# Fitting a nanobody to a mycobacterial transposase

The site on this Mycobacteriaceae transposase poses a problem of mixed chemistry. Nonpolar side chains such as Val36, Phe71 and Trp124 lie among charged ones such as Glu55 and Arg118, so a binder must cover greasy surface while accommodating polar groups. All structures and binding outcomes here are predicted by computer, not measured.

Target sequence: MPFLGCDHGSVAVGGLPEIDVARVQRWCAGQVPEHVRDQVRVECDVAPRHLTICECRPPWREDFGPDWTRFPIARLHYTKATGLWTLYWRDSNEKYHRYAPLDPSPQVQDLLDYLDARADPIFWG

Starting nanobody (VHH): QVQLQESGGGLVQAGGSLRLSCAASGRTFSTYAMGWFRQAPGKEREFVAAVSPGGGRTYYADSVKGRFTISRDNAKNTVFLQMNSLKPEDTAVYYCAGSRLLFGLGLPELVDYWGKGTQVTVSS

The predicted pose of the binder on its target:
């Protein structure tokens, strides 16, 4: 059987389910009105095995600082072997920890709904 | 729903100090960023200070840096603004504000909850 050229194709395309990534990106975009996006945003940083949700302020005025500011809220980690998403929180030393009170879910929306419920302040700094 | 009530305003001489308090009631206070705005007669409401939900991050308008300190006590659902070295220019109605977005406290439009305001008058 000849080699088909790439054993890693679907995994190499970011490694995350595209439908789930799009869902998280839509959730982030919905956090602020369109007309203020030049001043405040919620964005999703995409990495091979996780998405990191950040609150962002672009550099626009000296009185809020000259540099782009990003504040991580939560991380959504995808485990390919199980197809499950796991919620992580970030401590004051910038380390991420599994959020034990919420079970992993095959539905990323369950994690987004949990964040929307504002049940635990640990995510918000 | 979060309800906000300010207290601690009043008349003070220039160079003096005041401590404003904002009592919050309702659910999920500790998950909201909290802040203070102020509005002088004939002026737009302006940002004064903000504190993250956990209390670990604070931000100040340039005009109050070094003089004002924001803090919060999540066990008591209370936000404070310690105002030192007060100037006549600080005269305004001060509003407690809450937002689900920390940087939303930089924009009055993104404030989710407003208090009713407390008057601070600084005499020369």
């Amino acid at each position: 059987m000849p080699f088909l050229g790439c054993d890693h194709g679907s995994v190499a395309v970011g490694g995350l389910p595209e439908i789930d990534v799009a869902r998280v990106q839509r959730w982030c975009a919905g956090q602020v009105p369109e007309h203020v996006r030049d001043q405040v945003r919620v964005e999703c940083d995409v990495a091979p095995r996780h998405l990191t949700i950040c609150e962002c302020r672009p550099p626009w005025r000296e009185d809020f600082g000259p540099d782009w500011t990003r504040f991580p809220i939560a991380r959504l980690h995808y485990t390919k072997a199980t197809g499950l998403w796991t919620l992580y929180w970030r401590d004051s030393n910038e380390k991420y920890h599994r959020y034990a009170p919420l079970d992993p879910s095959p539905q990323v929306q369950d994690l987004l709904d949990y964040l929307d419920a504002r049940a635990d302040p640990i995510f918000w700094g | 729903q979060v309800q906000l009530q300010e207290s601690g305003g009043g008349l003070v001489q220039a160079g003096g100090s005041l401590r404003l308090s904002c009592a919050a009631s309702g659910r999920t206070f500790s998950t909201y960023a909290m802040g203070w705005f102020r509005q002088a007669p004939g002026k737009e409401r302006e940002f004064v200070a903000a504190v993250s939900p956990g209390g670990g991050r604070t931000y100040y308008a340039d005009s109050v840096k070094g003089r004002f300190t924001i803090s919060r006590d999540n066990a008591k659902n209370t936000v404070f603004l310690q105002m030192n070295s007060l100037k006549p220019e600080d005269t305004a109605v001060y509003y407690c504000a809450g937002s689900r977005l920390l940087f939303g406290l930089g924009l009055p439009e993104l404030v989710d909850y407003w208090g009713k305001g407390t008057q601070v008058t600084v005499s020369s």

Numbering runs sequentially along each chain, without an antibody scheme. Initially, the binder's CDR1 and CDR2 loops meet the end of the target chain, from Arg118 to Gly125, while CDR3 spans the target's Gln31–Val40 stretch and the strands carrying Glu55 and Phe71. Each variant is built on the running best and compared with it.

## 1. R100Q + L102E

Problem: What do R100Q + L102E, both in CDR3, do to the starting design?

Solution: The variant underperforms badly in silico and is dropped. Binder Arg100 hydrogen-bonds to target Gln31 and Arg118, and the backbone of Leu102 to target Glu55, but the variant cannot be placed reliably. Losing arginine's reach or bringing an acid near Glu55 could be responsible.

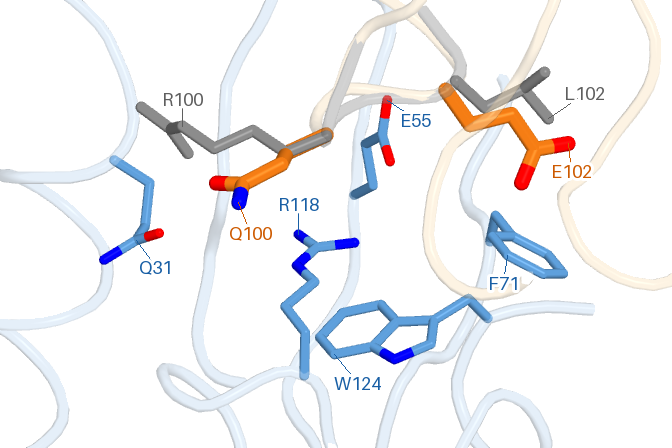
R100Q + L102E overlaid on the earlier pose near target Gln31, Glu55 and Arg118, with old side chains gray, new ones orange and target residues blue. Dashes in these pictures mark polar contacts in a single prediction; the text goes by what most predictions agree on, which may be fewer bonds.

## 2. S30Y + R57Q

Problem: How does S30Y + R57Q, spanning CDR1 and CDR2, fare?

Solution: It is about level by the score, so the start remains the running best. Binder Tyr30 rests on target Pro121, as serine did. Gln57 keeps the contact with target Phe71 and removes a positive charge near target Arg90, with no evident net benefit.

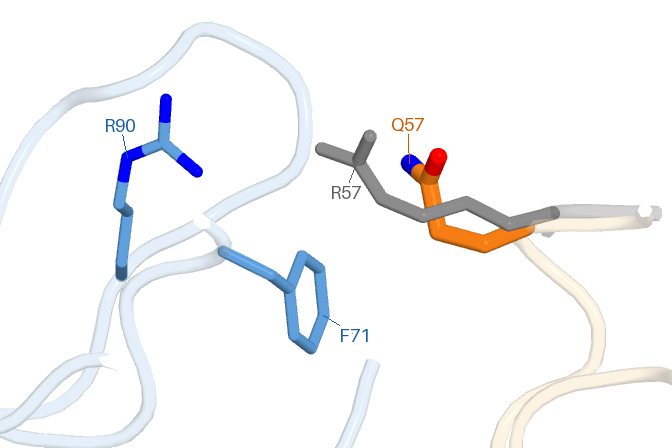
R57Q beside target Phe71 and Arg90.

## 3. S30V + P53K + L101V

Problem: What follows from S30V + P53K + L101V, one mutation in each CDR?

Solution: This variant is far inferior by the score and is discarded. The original residues touch target Pro121, Trp124 and Glu55, respectively; their replacements have no dependable placement. Exchanging a rigid proline for a charged lysine beside Trp124 may hurt, but no mutation is isolated.

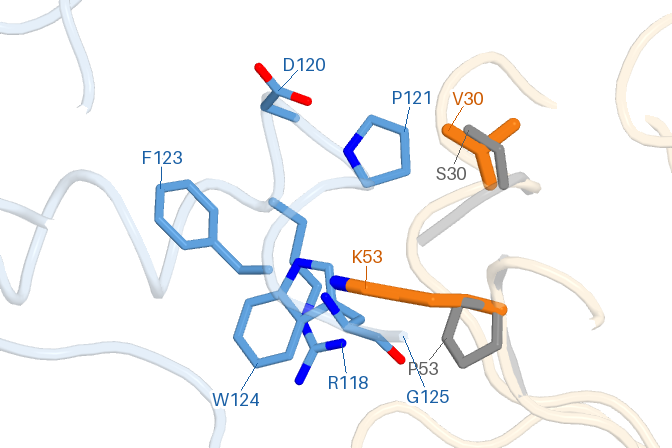
P53K + S30V overlaid on the earlier pose near target Arg118, Pro121 and Trp124.

## 4. L102F + L107V

Problem: How does CDR3 respond to L102F + L107V?

Solution: The variant outperforms the start in silico and becomes the running best. Binder Phe102 retains the backbone hydrogen bond to target Glu55, and Val107 lies against target Val36 and Gln39, as leucine did. These unchanged contacts do not explain the gain.

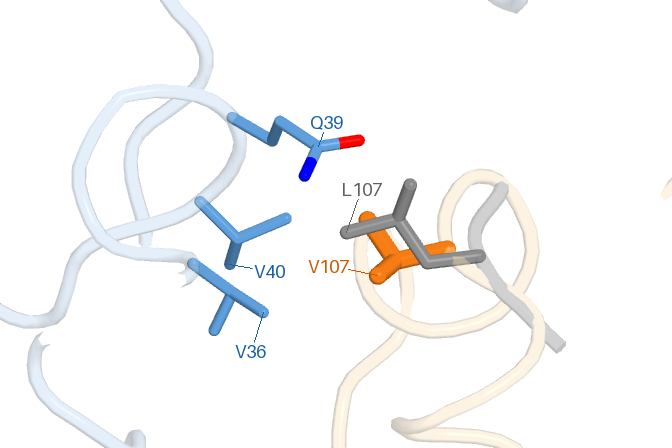
L107V among target Val36, Gln39 and Val40.

## 5. R100F + F102Y + F103I

Problem: What is the effect of R100F + F102Y + F103I in CDR3?

Solution: By the score it is much inferior, and the running best stands. No trustworthy pose emerges. Binder Phe103 normally nestles among target Val40, Glu55, Cys56, Arg57, Thr69 and Phe71, a broad surface that branched isoleucine may cover poorly. Phenylalanine at 100 also cannot reproduce arginine's side-chain hydrogen bonding to target Gln31.

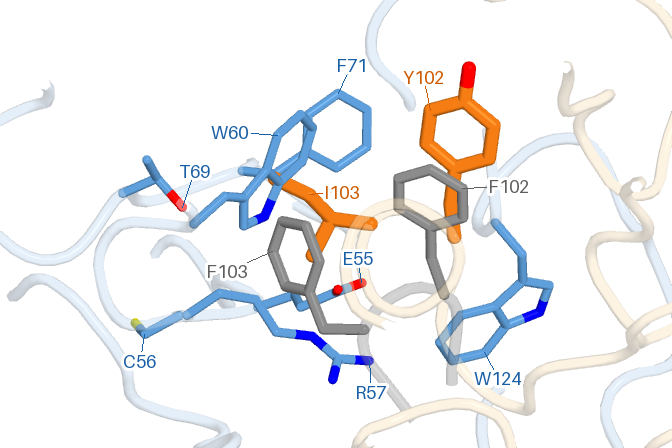
F103I + F102Y near target Glu55, Arg57, Thr69 and Phe71.

## 6. P53L + R100K

Problem: Where does P53L + R100K, in CDR2 and CDR3, leave the design?

Solution: The variant roughly ties in silico and is not adopted. Binder Leu53 adds target Arg118 and Pro121 to proline's Trp124 contact. Lys100 keeps the backbone bond to Arg118 but loses target Gln31, and binder Thr31 gives up contacts too. Gains and losses may cancel.

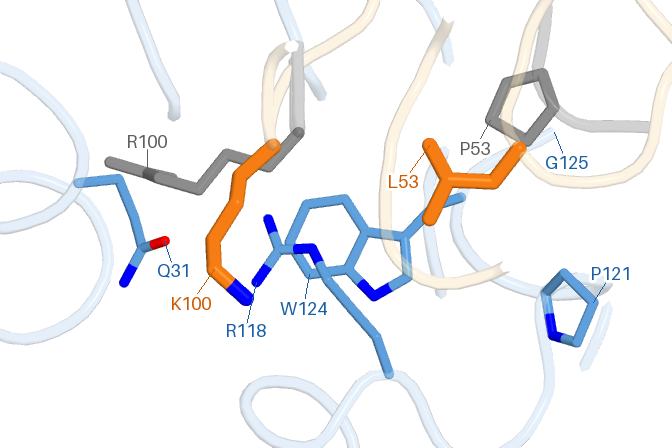
R100K + P53L with target Gln31, Arg118, Pro121 and Trp124.

## 7. S52D + F103I

Problem: What happens with S52D in CDR2 and F103I in CDR3?

Solution: The pair underperforms heavily in silico and is set aside. Binder Ser52's hydrogen bond to the backbone of target Gly125 and Phe103's broad contacts give way to an uncertain pose. F103I has now appeared twice with this result, although aspartate may also suit Gly125 poorly.

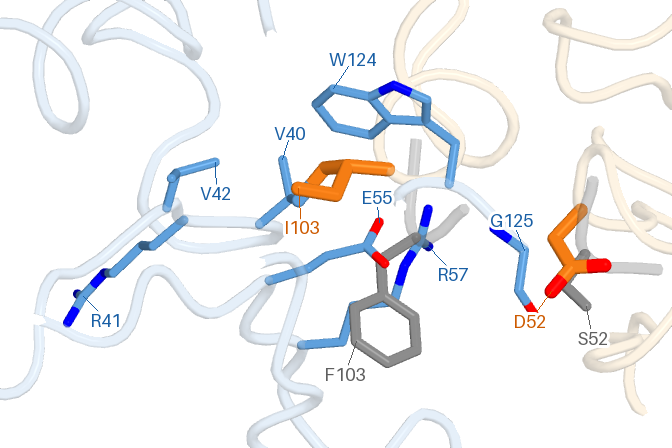
F103I + S52D near target Val40, Glu55, Arg57 and Gly125.

## 8. G54L

Problem: What does the single CDR2 mutation G54L do?

Solution: It is superior by the score and is carried forward. Binder Leu54 preserves glycine's backbone hydrogen bond with target Gly125 and adds side-chain contact with Pro121 and Gly125. Binder Gly56 also gains a backbone bond to Gly125. Leucine probably covers nonpolar surface that glycine leaves open.

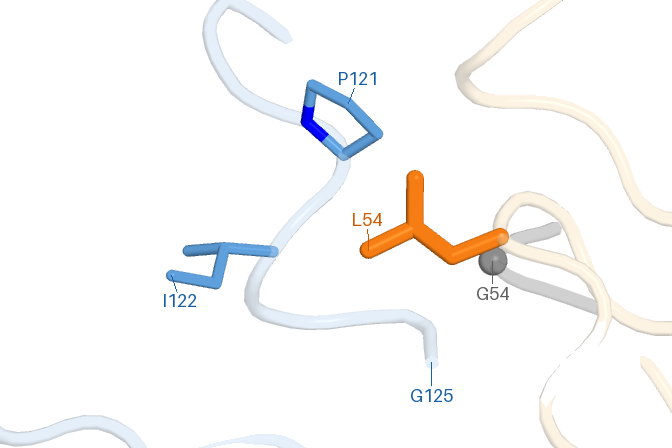
G54L next to target Pro121, Ile122 and Gly125.

## 9. L54W + Y59T + L101W

Problem: How does L54W + Y59T + L101W, across CDR2 and CDR3, compare?

Solution: In silico it underperforms by a wide margin, and is rejected. Binder Trp54 adds a hydrogen bond to target Arg118's backbone, and Trp101 leaves target Glu55 for Gln31, Val42, Ile73 and Trp124. However, Thr59 loses tyrosine's hold on target Trp60, the binder shifts, and its Pro53 leaves Trp124. The bulky rings may make their contacts at the expense of the overall fit.

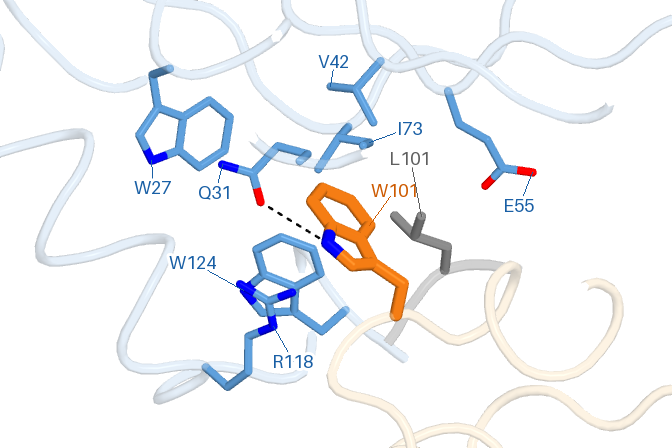
L101W among target Gln31, Val42, Glu55, Ile73 and Trp124.

## 10. L101Y + V107S + E109K

Problem: What comes of L101Y + V107S + E109K in CDR3?

Solution: The result is far inferior by the score, leaving the running best unchanged. Binder Leu101 touches target Glu55, Val107 touches Gln39, and Glu109 hydrogen-bonds to His35; the variant has no reliable pose. Added bulk, lost nonpolar surface and reversed charge are all plausible causes.

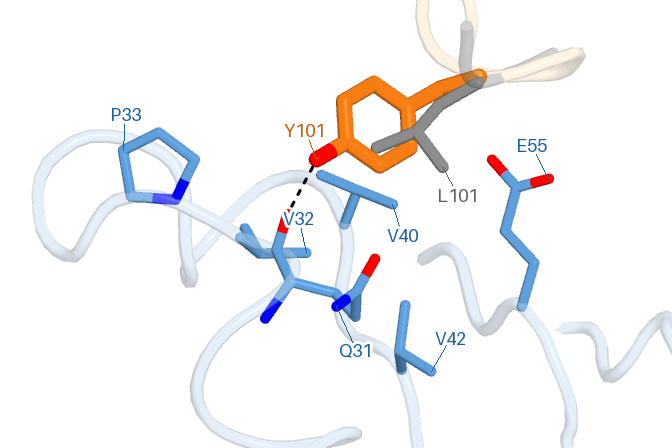
L101Y near target Gln31, Val40, Val42 and Glu55.

## 11. T31K + Y59L

Problem: How does the design fare with T31K in CDR1 and Y59L in CDR2?

Solution: It outperforms the running best in silico and replaces it. Binder Lys31 keeps only a contact with target Arg118, giving up threonine's backbone bond there and its contacts with Asp120, Pro121 and Trp124. Leu59 trades target Trp60 for target Arg57. Binder Arg100 gains a hydrogen bond to target Asp116's backbone, which may help, but the contacts do not clearly explain the improvement.

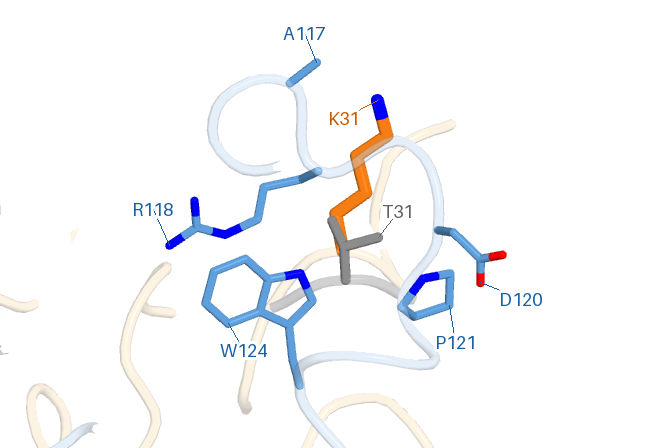
T31K beside target Arg118, Asp120, Pro121 and Trp124.

## 12. L110D

Problem: What is the consequence of L110D alone, in CDR3?

Solution: The variant is markedly inferior by the score and is not kept. Binder Leu110 sits against target Pro33, Val36 and Val40, whereas the aspartate version cannot be positioned with confidence. Burying a carboxylate on this nonpolar patch would likely strip away its water without supplying a polar partner.

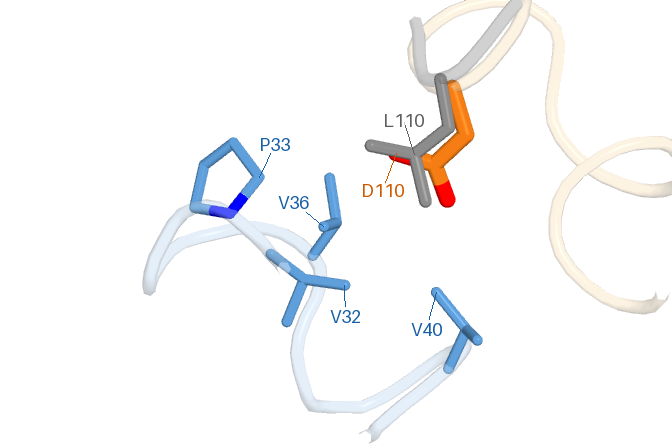
L110D overlaid on the earlier pose by target Pro33, Val36 and Val40.

## 13. S52Y + R100N

Problem: What do S52Y in CDR2 and R100N in CDR3 do together?

Solution: They underperform severely in silico, so neither is retained. Binder Tyr52 exchanges serine's bond to target Gly125 for bonds to target Glu55 and Arg57, while binder Leu101 and Phe102 lose Glu55. Asn100 forfeits arginine's salt bridge with target Asp116. Tyrosine may be displacing CDR3, though either mutation could contribute.

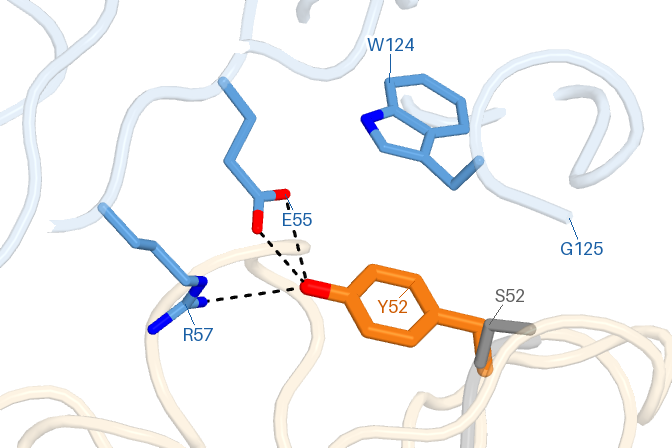
S52Y with target Glu55, Arg57, Trp124 and Gly125.

## 14. S30L + G56D + F102E

Problem: How does S30L + G56D + F102E, touching each CDR, perform?

Solution: It is much inferior by the score and is dropped. Binder Ser30 and Gly56 only graze target Pro121 and Gly125, while Phe102's backbone binds target Glu55. The variant's placement is unresolved. As in variant 1, glutamate at 102 might be repelled by Glu55, but again it does not come alone.

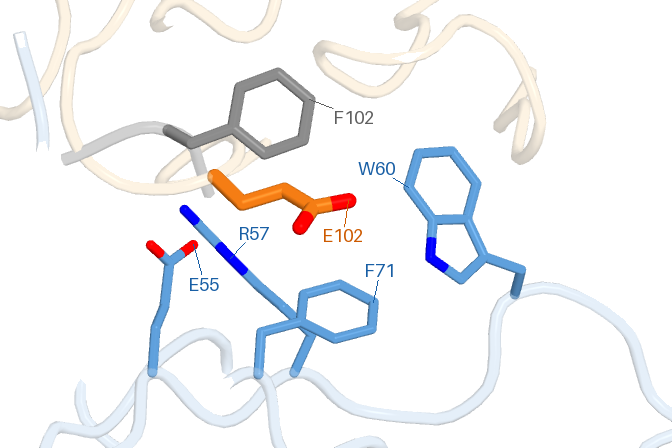
F102E near target Glu55, Arg57, Trp60 and Phe71.

## 15. R57N

Problem: What does R57N in CDR2 do by itself?

Solution: The variant is essentially even in silico, and the running best stays. Binder Asn57 still touches target Phe71 and removes the like-charge pairing with target Arg90, while binder Leu59 and Leu101 lose contacts with target Arg57 and Val42, respectively. Together with variant 2, this suggests that position 57 does not need its charge.

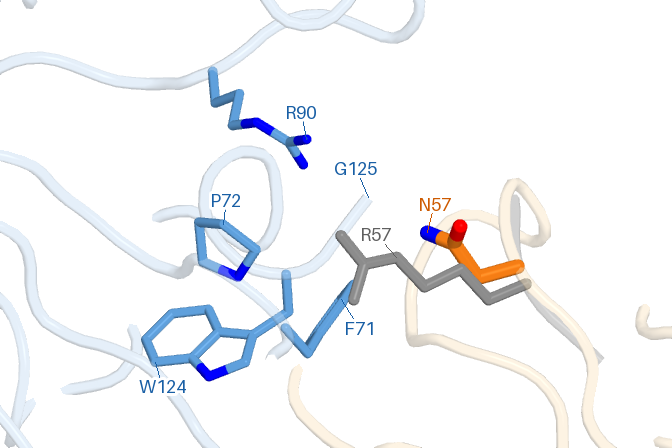
R57N beside target Phe71 and Arg90.

## 16. S52R

Problem: How does the lone CDR2 mutation S52R compare?

Solution: By the score it is far inferior, and serine stays. Binder Arg52 reaches target Phe71 and bonds to Trp124's backbone, but loses the hydrogen bond to Gly125. With aspartate and tyrosine also appearing in poor variants, the position seems to need serine's small size and well-placed hydroxyl.

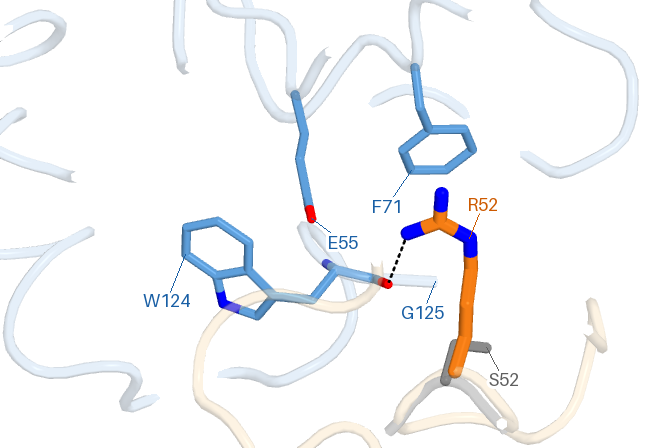
S52R among target Glu55, Phe71, Trp124 and Gly125.

## 17. G56I + R57N + L59Y

Problem: What results from G56I + R57N + L59Y, all in CDR2?

Solution: The variant outperforms the running best in silico and takes its place. Where glycine only brushes target Gly125, binder Ile56 lies against it and makes a backbone hydrogen bond. Asn57 keeps target Phe71, the restored Tyr59 keeps target Arg57, and binder Leu54 gains target Ile122. Since R57N alone is neutral, the gain probably involves G56I, L59Y or their interplay with it.

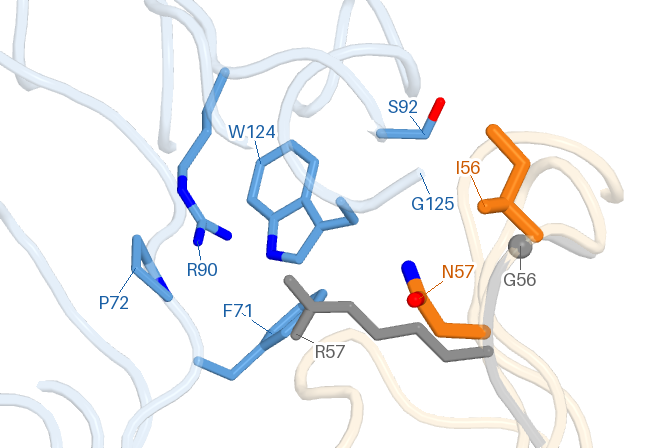
R57N + G56I near target Phe71, Arg90 and Gly125.

## The overall best

Variant 17 is the overall best, far superior to the start by the score and with a confidently predicted interface. It carries T31K + G54L + G56I + R57N + L102F + L107V.

Final sequence: QVQLQESGGGLVQAGGSLRLSCAASGRTFSKYAMGWFRQAPGKEREFVAAVSPLGINTYYADSVKGRFTISRDNAKNTVFLQMNSLKPEDTAVYYCAGSRLFFGLGVPELVDYWGKGTQVTVSS

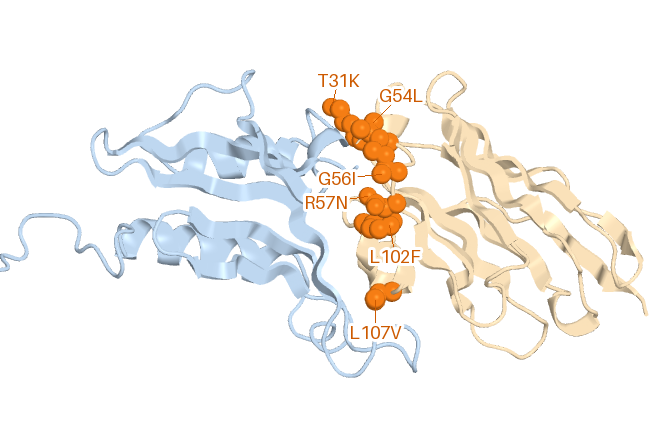
The whole final complex, with the target pale blue, the binder pale orange and side chains that differ from the start as orange spheres.

## What this target wants from a binder

At the end of the target chain, the predictions favor a CDR2 that hydrogen-bonds to Gly125 through a small Ser52 and the backbone at 54–56. Leu54 adds nonpolar cover over target Pro121 and Ile122, and isoleucine fits at 56. Binder position 57 accepts arginine or a neutral amide against target Phe71.

In CDR3, they favor phenylalanines at 102 and 103, with backbones bonded to target Glu55 and the Phe103 ring lying across the target's strands. Leu110 supplies a hydrophobic side chain for target Pro33, Val36 and Val40. Only long, basic residues at binder position 100, beside target Arg118, appear in competitive designs, all of which also keep Leu101 and the Glu109 that bonds to target His35.

The clearest changes to avoid are an acid at binder position 110 and a bulky arginine at 52. Glutamate at 102, isoleucine at 103 and large aromatics at 101 are also suspect, though tested only in combinations. New contacts alone do not ensure stronger predicted binding: the favored designs keep both the Gly125 and Glu55 anchors in place.